# Designing a nanobody against a bacterial DUF559 domain-containing protein

Our target is a bacterial DUF559 domain-containing protein, with this sequence: MVSAEIILWSRLKNKQLKGLKFRRQYSIGNFVVDFYCPEFKLVIELDGMTHDNSENKDIKRQEFIESFGIKCLRFTNNNIYKELDKVLEFILNTLPPRPSATPPCKGGDK

Our starting binder is a nanobody, numbered sequentially along its chain: DVQLVESGGGLVQPGGSLRLSCAASESISRYYYMAWYRQGPGEQRELVAVISSNGIRYYADSVKGRFTISRDNAKNMVYLLMSNLRPEDTAVYYCNRNGRRPWGQGTQVTVSS

Folding the sequences together gives this model.
């Protein structure tokens, strides 16, 4: 079975979604997120409905990411398998306000 | 920790309606996405609806046209208006920050004749 991550990436890569640049497996501090759009500070993650390993670590990870003004949107794998076009439309319709000036990230980002 | 308290569930006949409410212990205006999920007996939890802070909505195909999600940031509330209910809508319903922990206790909806 092709993973939901691969399926979603096939529609996001190469600026296919209305010219938006997404990066896959992007690092925010010590955490890796599934997809990130720098222009809108938008993280998209795919979340299975299975048991997570640590509730406290998930909460702290989320708080860390959100402390940078990043908005996070999660879908289940079934949303990708069964409703992909609606997922893409929702992403486009709910882009967060553009940051007026995103400070450059010193020392790392290319 | 934000606490989310779901209410408004109950026993209803097929074709009936219910309005679920979600009260948050802290301001939801900081959360760009809020969601309702449900988990039926022996099933995995599924996403039912998402609403952005600006009122744009997503619905799972299984509930499209029958359910309406809304949020009231001033009252710190999220709602799910369910209409034309079917037996397959029977589940515990959860309000959530779009898949983020912690989960509340949920509210049981049972659709049976």

Every structure and binding change we discuss is a computational prediction, not an observation.

## Around the target's Q62 and T94

Following S52T and R100F, the binder is predicted to bind far less tightly than the starting design. In CDR2, T52 rests against the target's T94, just as serine does. In CDR3, F100 keeps the arginine's contact with Q62 and also reaches E45, C72 and R74, while the binder's Y58 loses touch with F75. Removing a positive charge near acidic target residues may be the cost, but we cannot separate the two mutations.

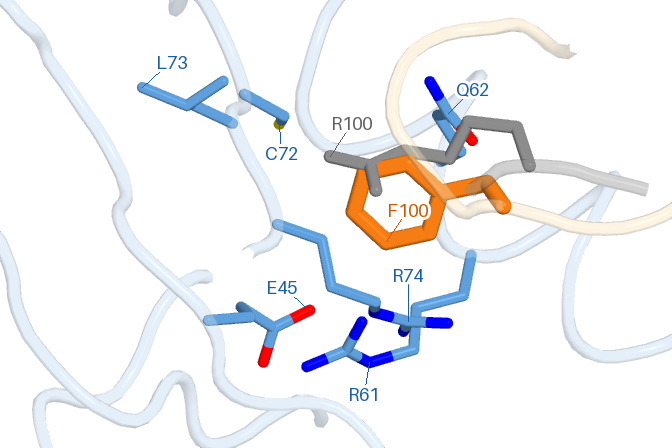
R100F near the target's E45, Q62, C72 and R74, with the old side chain in gray, the new one in orange and target residues in blue. Only one of the repeated predictions is pictured each time, with dashes for its possible hydrogen bonds; some don't hold up in repeat predictions, and the text doesn't count them.

Variant Y32E behaves in the model as an improved binder. The CDR1 tyrosine touches the target's K71 and T94 and hydrogen-bonds to the T94 backbone. Glutamate keeps only K71. Plausibly, a slimmer, flexible side chain fits better beside that lysine, and the opposite charge may help. We carry Y32E forward in the best design so far.

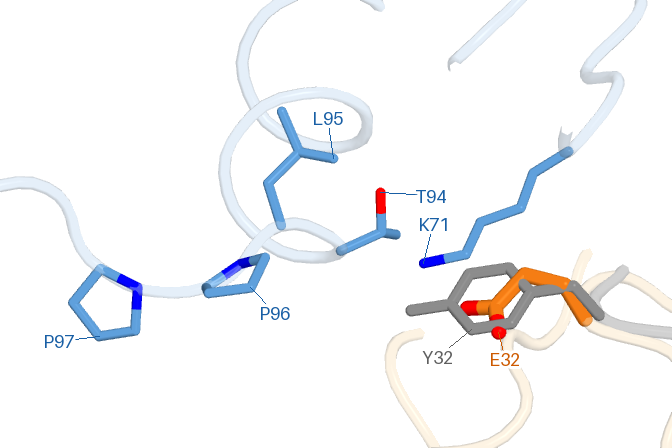
Y32E beside the target's K71 and T94.

R101G on the target: a probable impairment. The CDR3 arginine lies along a target helix, touching E55 and forming a salt bridge with D58, whereas glycine only grazes E55 and I59. The binder's R100 also trades its salt bridge with E66 for one with D58, and sits near the like-charged R74. Without a side chain at 101, the loop seems to lose some support, so we keep the arginine.

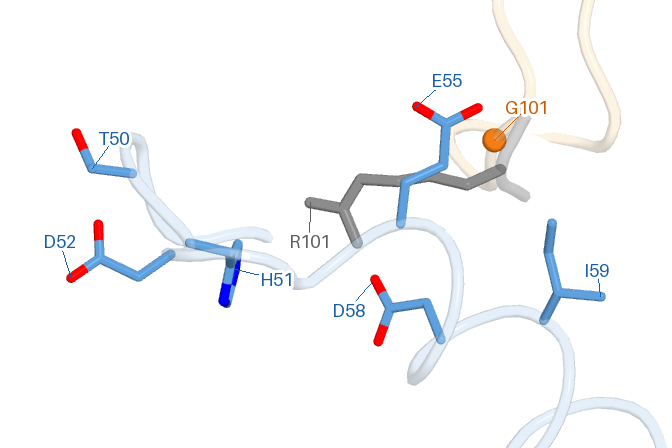
R101G near the target's E55, D58 and I59.

Modeling suggests that, with Y33F and S52D, the binder gains affinity. F33 gives up the tyrosine's hydrogen bond to the target's T94, but stays nestled among L42, C72, L73, F90 and T94, a largely nonpolar patch that suits a plain ring. Meanwhile D52 forms a hydrogen bond to T94, which serine merely touches, and the binder's I56 loses contact with that threonine. The hydrogen bond has effectively changed hands. Credit belongs to the pair, and both join the best design so far.

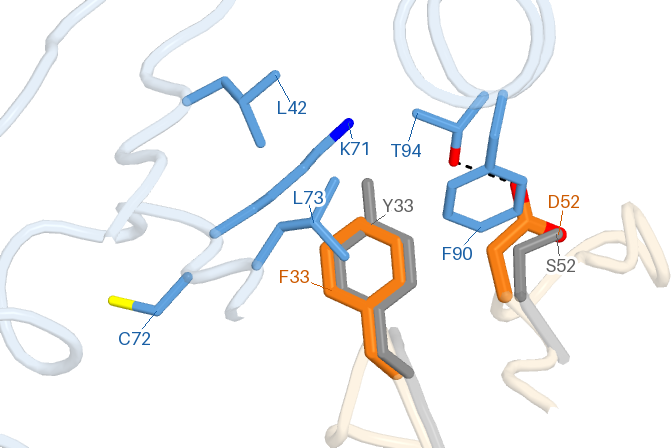
Y33F and S52D with the target's L42, C72, L73, F90 and T94.

## The F90 patch and the CDR3 contacts

F33M and R101V, applied together, yield what is predicted to be a far looser binder. The model cannot place this variant reliably, so we have only the old contacts to reason from. Methionine is hydrophobic but lacks the flat ring that fills the patch around the target's L73 and F90, and valine cannot reproduce the salt bridge to D58. Either loss could matter, and neither mutation stays.

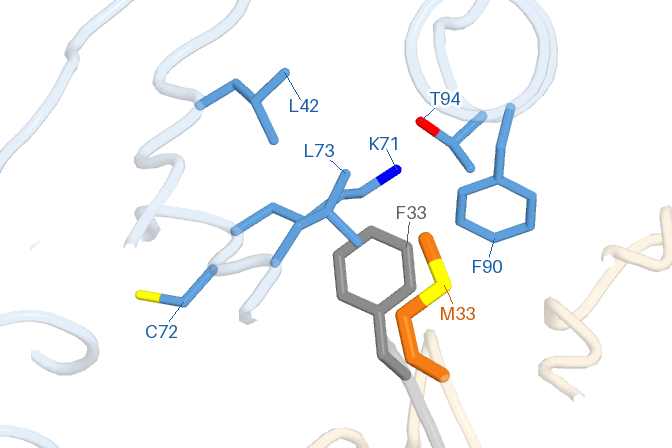
F33M with the target's L42, C72, L73, F90 and T94.

Checked in silico, I56S with P102R looks like a large downgrade, again without a trustworthy binding mode. I56 in CDR2 leans on the target's F90 and N93, while P102 only brushes E55 and I59. Serine offers less surface, and replacing a proline could loosen the shape of CDR3, but these are guesses. We set both aside.

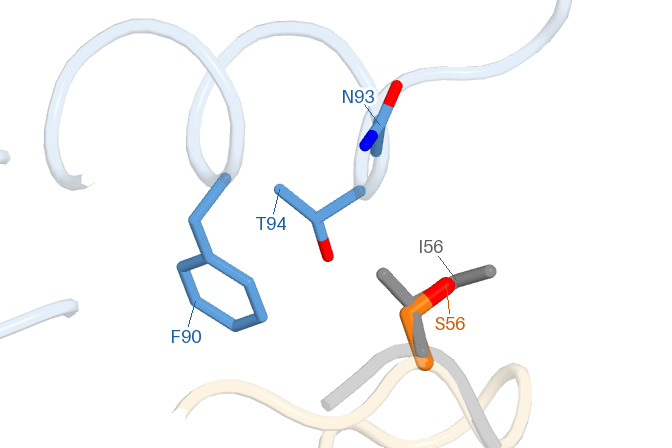
I56S near the target's F90, N93 and T94, with the variant laid onto the earlier design's pose.

Following N98E and R100K, we expect the binder to hold the target far less tightly, and the model settles on no convincing arrangement. N98 normally hydrogen-bonds to the backbone of R74, on a target strand, while R100 touches Q62 and, in this design, pairs with E63. Glutamate adds length and charge at a backbone contact, and lysine keeps arginine's charge but loses its broad hydrogen-bonding group. Either could upset CDR3, so we keep N98 and R100.

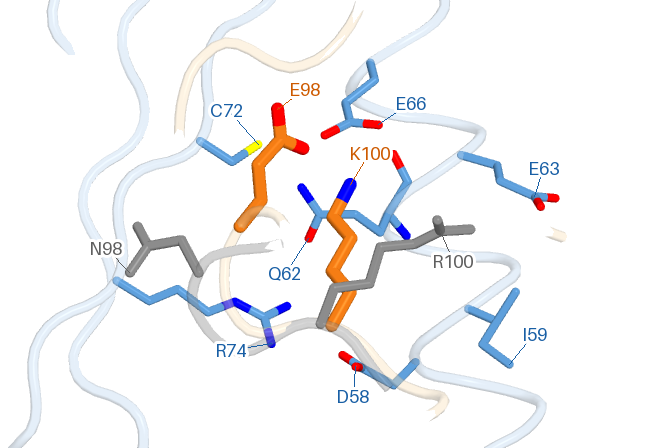
N98E and R100K near the target's Q62, E63, E66 and R74, with the variant laid onto the earlier design's pose.

## CDR1 and CDR2 beside T94

Variant E32W is modeled as a compromised binder. Tryptophan keeps the glutamate's contact with the target's K71 and adds a hydrogen bond to T94, and the binder's N98 now touches L73. Those added contacts don't explain the loss. But notice that both large aromatics, tyrosine and tryptophan, reach T94 and fare worse than glutamate, which suggests bulk is unwelcome here. E32 stays.

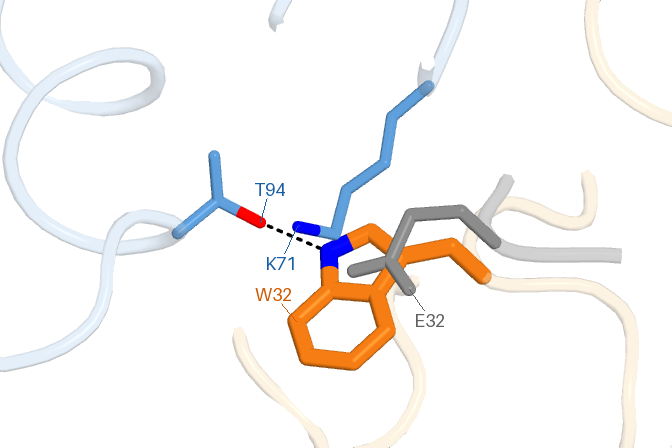
E32W beside the target's K71 and T94.

I56N on the target: probably a wash. Asparagine gives up the isoleucine's contact with the target's F90, stays against N93 and hydrogen-bonds to its backbone. Elsewhere, the backbone of the binder's R101 gains a hydrogen bond to D58. Polar gains seem to offset the nonpolar loss, so position 56 need not be hydrophobic. The best design so far keeps I56.

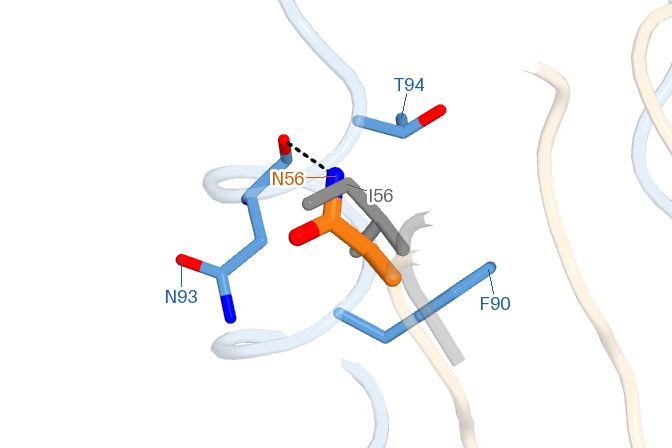
I56N with the target's F90, N93 and T94.

Modeling suggests that, with D52Y, the binder loses a great deal of affinity, and its placement becomes uncertain. This time a single mutation is responsible. The short aspartate hydrogen-bonds to the target's T94, and a tyrosine ring probably finds no room in the same space. We keep D52.

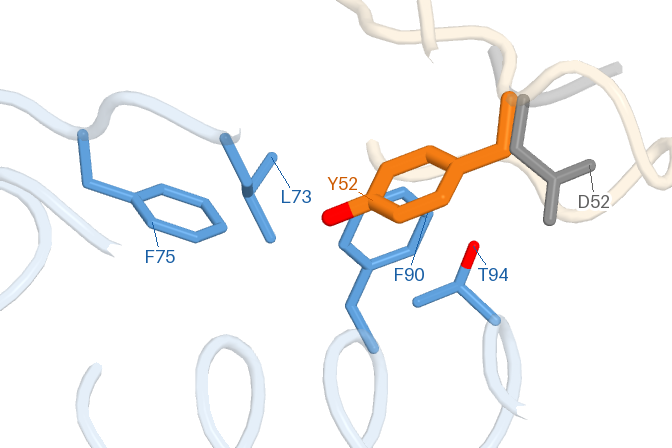
D52Y near the target's L73, F75, F90 and T94, with the variant laid onto the earlier design's pose.

## The helices and strand facing CDR2 and CDR3

R97N and R100Q, applied to this binder, yield a far looser one in the prediction. The arginines form salt bridges with the target's E66 and E63, respectively, and both bridges disappear. The nanobody adopts a different pose, where N97 has no consistent partner and Q100 hydrogen-bonds to the target's S27. Taking both charges away from an acidic helix may leave CDR3 poorly anchored. Neither mutation is kept.

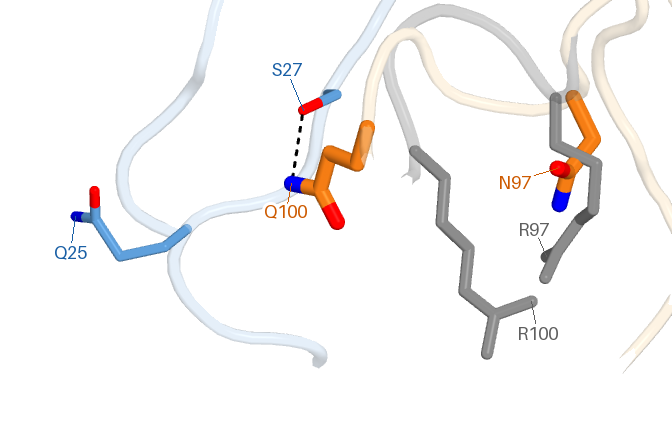
R100Q and R97N with the target's Q25 and S27, the old binder laid onto the new pose.

Checked in silico, Y58F with R101Y looks like an upgrade. In CDR2, F58 loses the tyrosine's hydrogen bonds to the target's N79 and E83, but still touches both and keeps its seat against F75, K86, V87 and F90. In CDR3, Y101 gives up the salt bridge and instead lies across E55, D58 and I59, with its backbone hydrogen-bonded to D58. Recalling glycine and valine at 101, we might infer that reach along the helix matters more than charge. Neither mutation is tested alone, and both enter the best design so far.

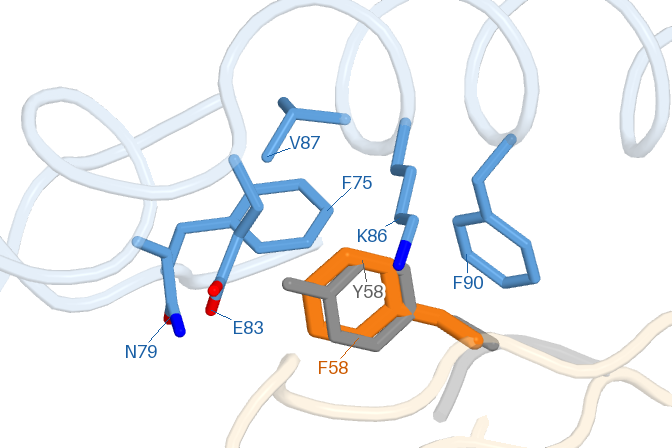
Y58F among the target's F75, N79, E83, K86, V87 and F90.

Following I56L and R97T, the binder is predicted to bind about as tightly as the best design so far. Leucine keeps the target's F90 and N93 and adds T94, while T97 loses the salt bridge to E66 and finds no lasting replacement. That bridge therefore looks dispensable, unless leucine is making up for it. We carry neither forward.

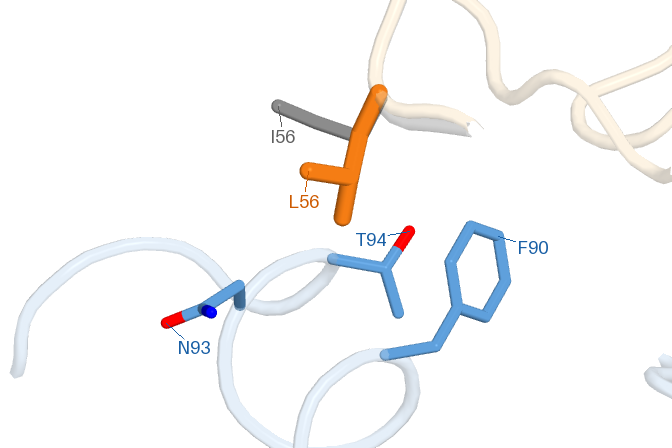
I56L with the target's F90, N93 and T94.

Variant R97M with N98D behaves in the model as a badly compromised binder. The pose changes: M97 has no stable contact in place of the bridge to E66, and D98 leaves the target's R74 to hydrogen-bond with Y26. Since the previous variant tolerates losing R97, suspicion falls on position 98, where aspartate lacks asparagine's hydrogen-bond-donating amide. Methionine could still contribute, and we drop both.

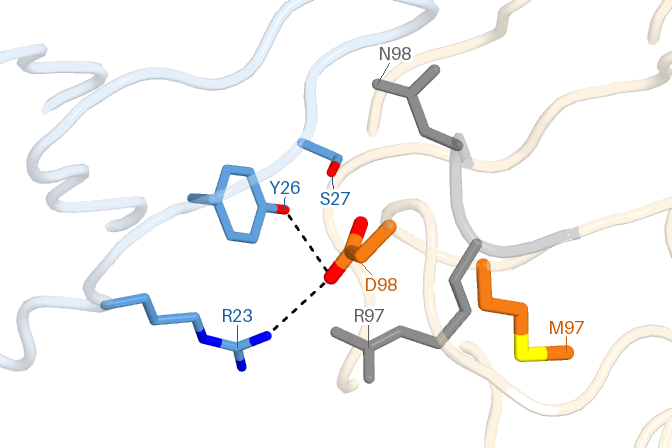
N98D and R97M with the target's R23, Y26 and S27, the old binder laid onto the new pose.

## Along the strand from K71 to F75

E32L with V50I on the target: a probable wash. Leucine still touches the target's K71, without the salt bridge that glutamate makes in the best design so far. In CDR2, I50 adds F75 to the valine's contact with F90. Elsewhere, the binder's F33 loses L42 and its D61 loses a salt bridge to K86. Gains and losses may cancel, but charge at 32 does not appear essential. We retain E32 and V50.

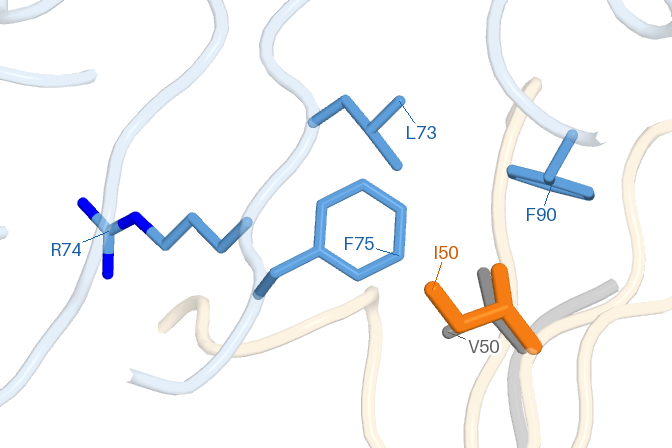
V50I near the target's L73, F75 and F90.

Modeling suggests that, with I56F and N98M, the binder loses affinity. F56 adds the target's E89 to the isoleucine's contacts with F90 and N93. M98 spreads over L73, R74 and F75, but loses the hydrogen bond to the R74 backbone. Wider contact may be poor compensation for that bond, though the bulkier F56 could also be responsible. Neither is kept.

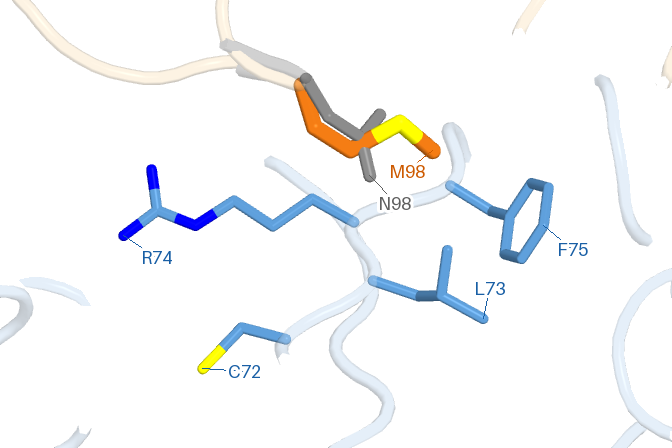
N98M along the target's C72, L73, R74 and F75.

## The interface as a whole

The best design overall carries Y32E, Y33F, S52D, Y58F and R101Y. It is predicted to bind far better than the starting design, with a confidently modeled interface.

Here is its sequence: DVQLVESGGGLVQPGGSLRLSCAASESISRYEFMAWYRQGPGEQRELVAVIDSNGIRFYADSVKGRFTISRDNAKNMVYLLMSNLRPEDTAVYYCNRNGRYPWGQGTQVTVSS

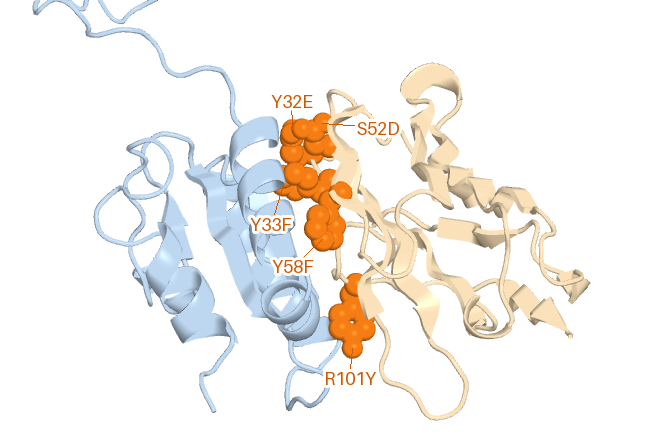
The final complex, with the target in pale blue, the binder in pale orange and side chains that differ from the start as orange spheres.

So what does this target want? The predictions favor aromatic rings at binder positions 33 and 58, covering the nonpolar surface around the target's L73, F75 and F90. Phenylalanine serves at both. Beside T94, they favor a short hydrogen-bonding residue at 52, such as aspartate, and beside K71, a nonaromatic residue at 32, such as glutamate. Large rings are best avoided at these two positions.

In CDR3, they favor keeping N98 and G99, which hydrogen-bond to the target's R74, and R100, which pairs with the acidic helix. Every replacement of N98 or R100 fares worse, though always alongside another mutation. Position 101 appears to need a substantial side chain, such as tyrosine, along E55, D58 and I59, so avoid glycine there.

Positions 50, 56 and 97 look more forgiving. Across the interface, the predictions favor side chains that fit their site and preserve the CDR3 anchors over those that simply touch more of the target.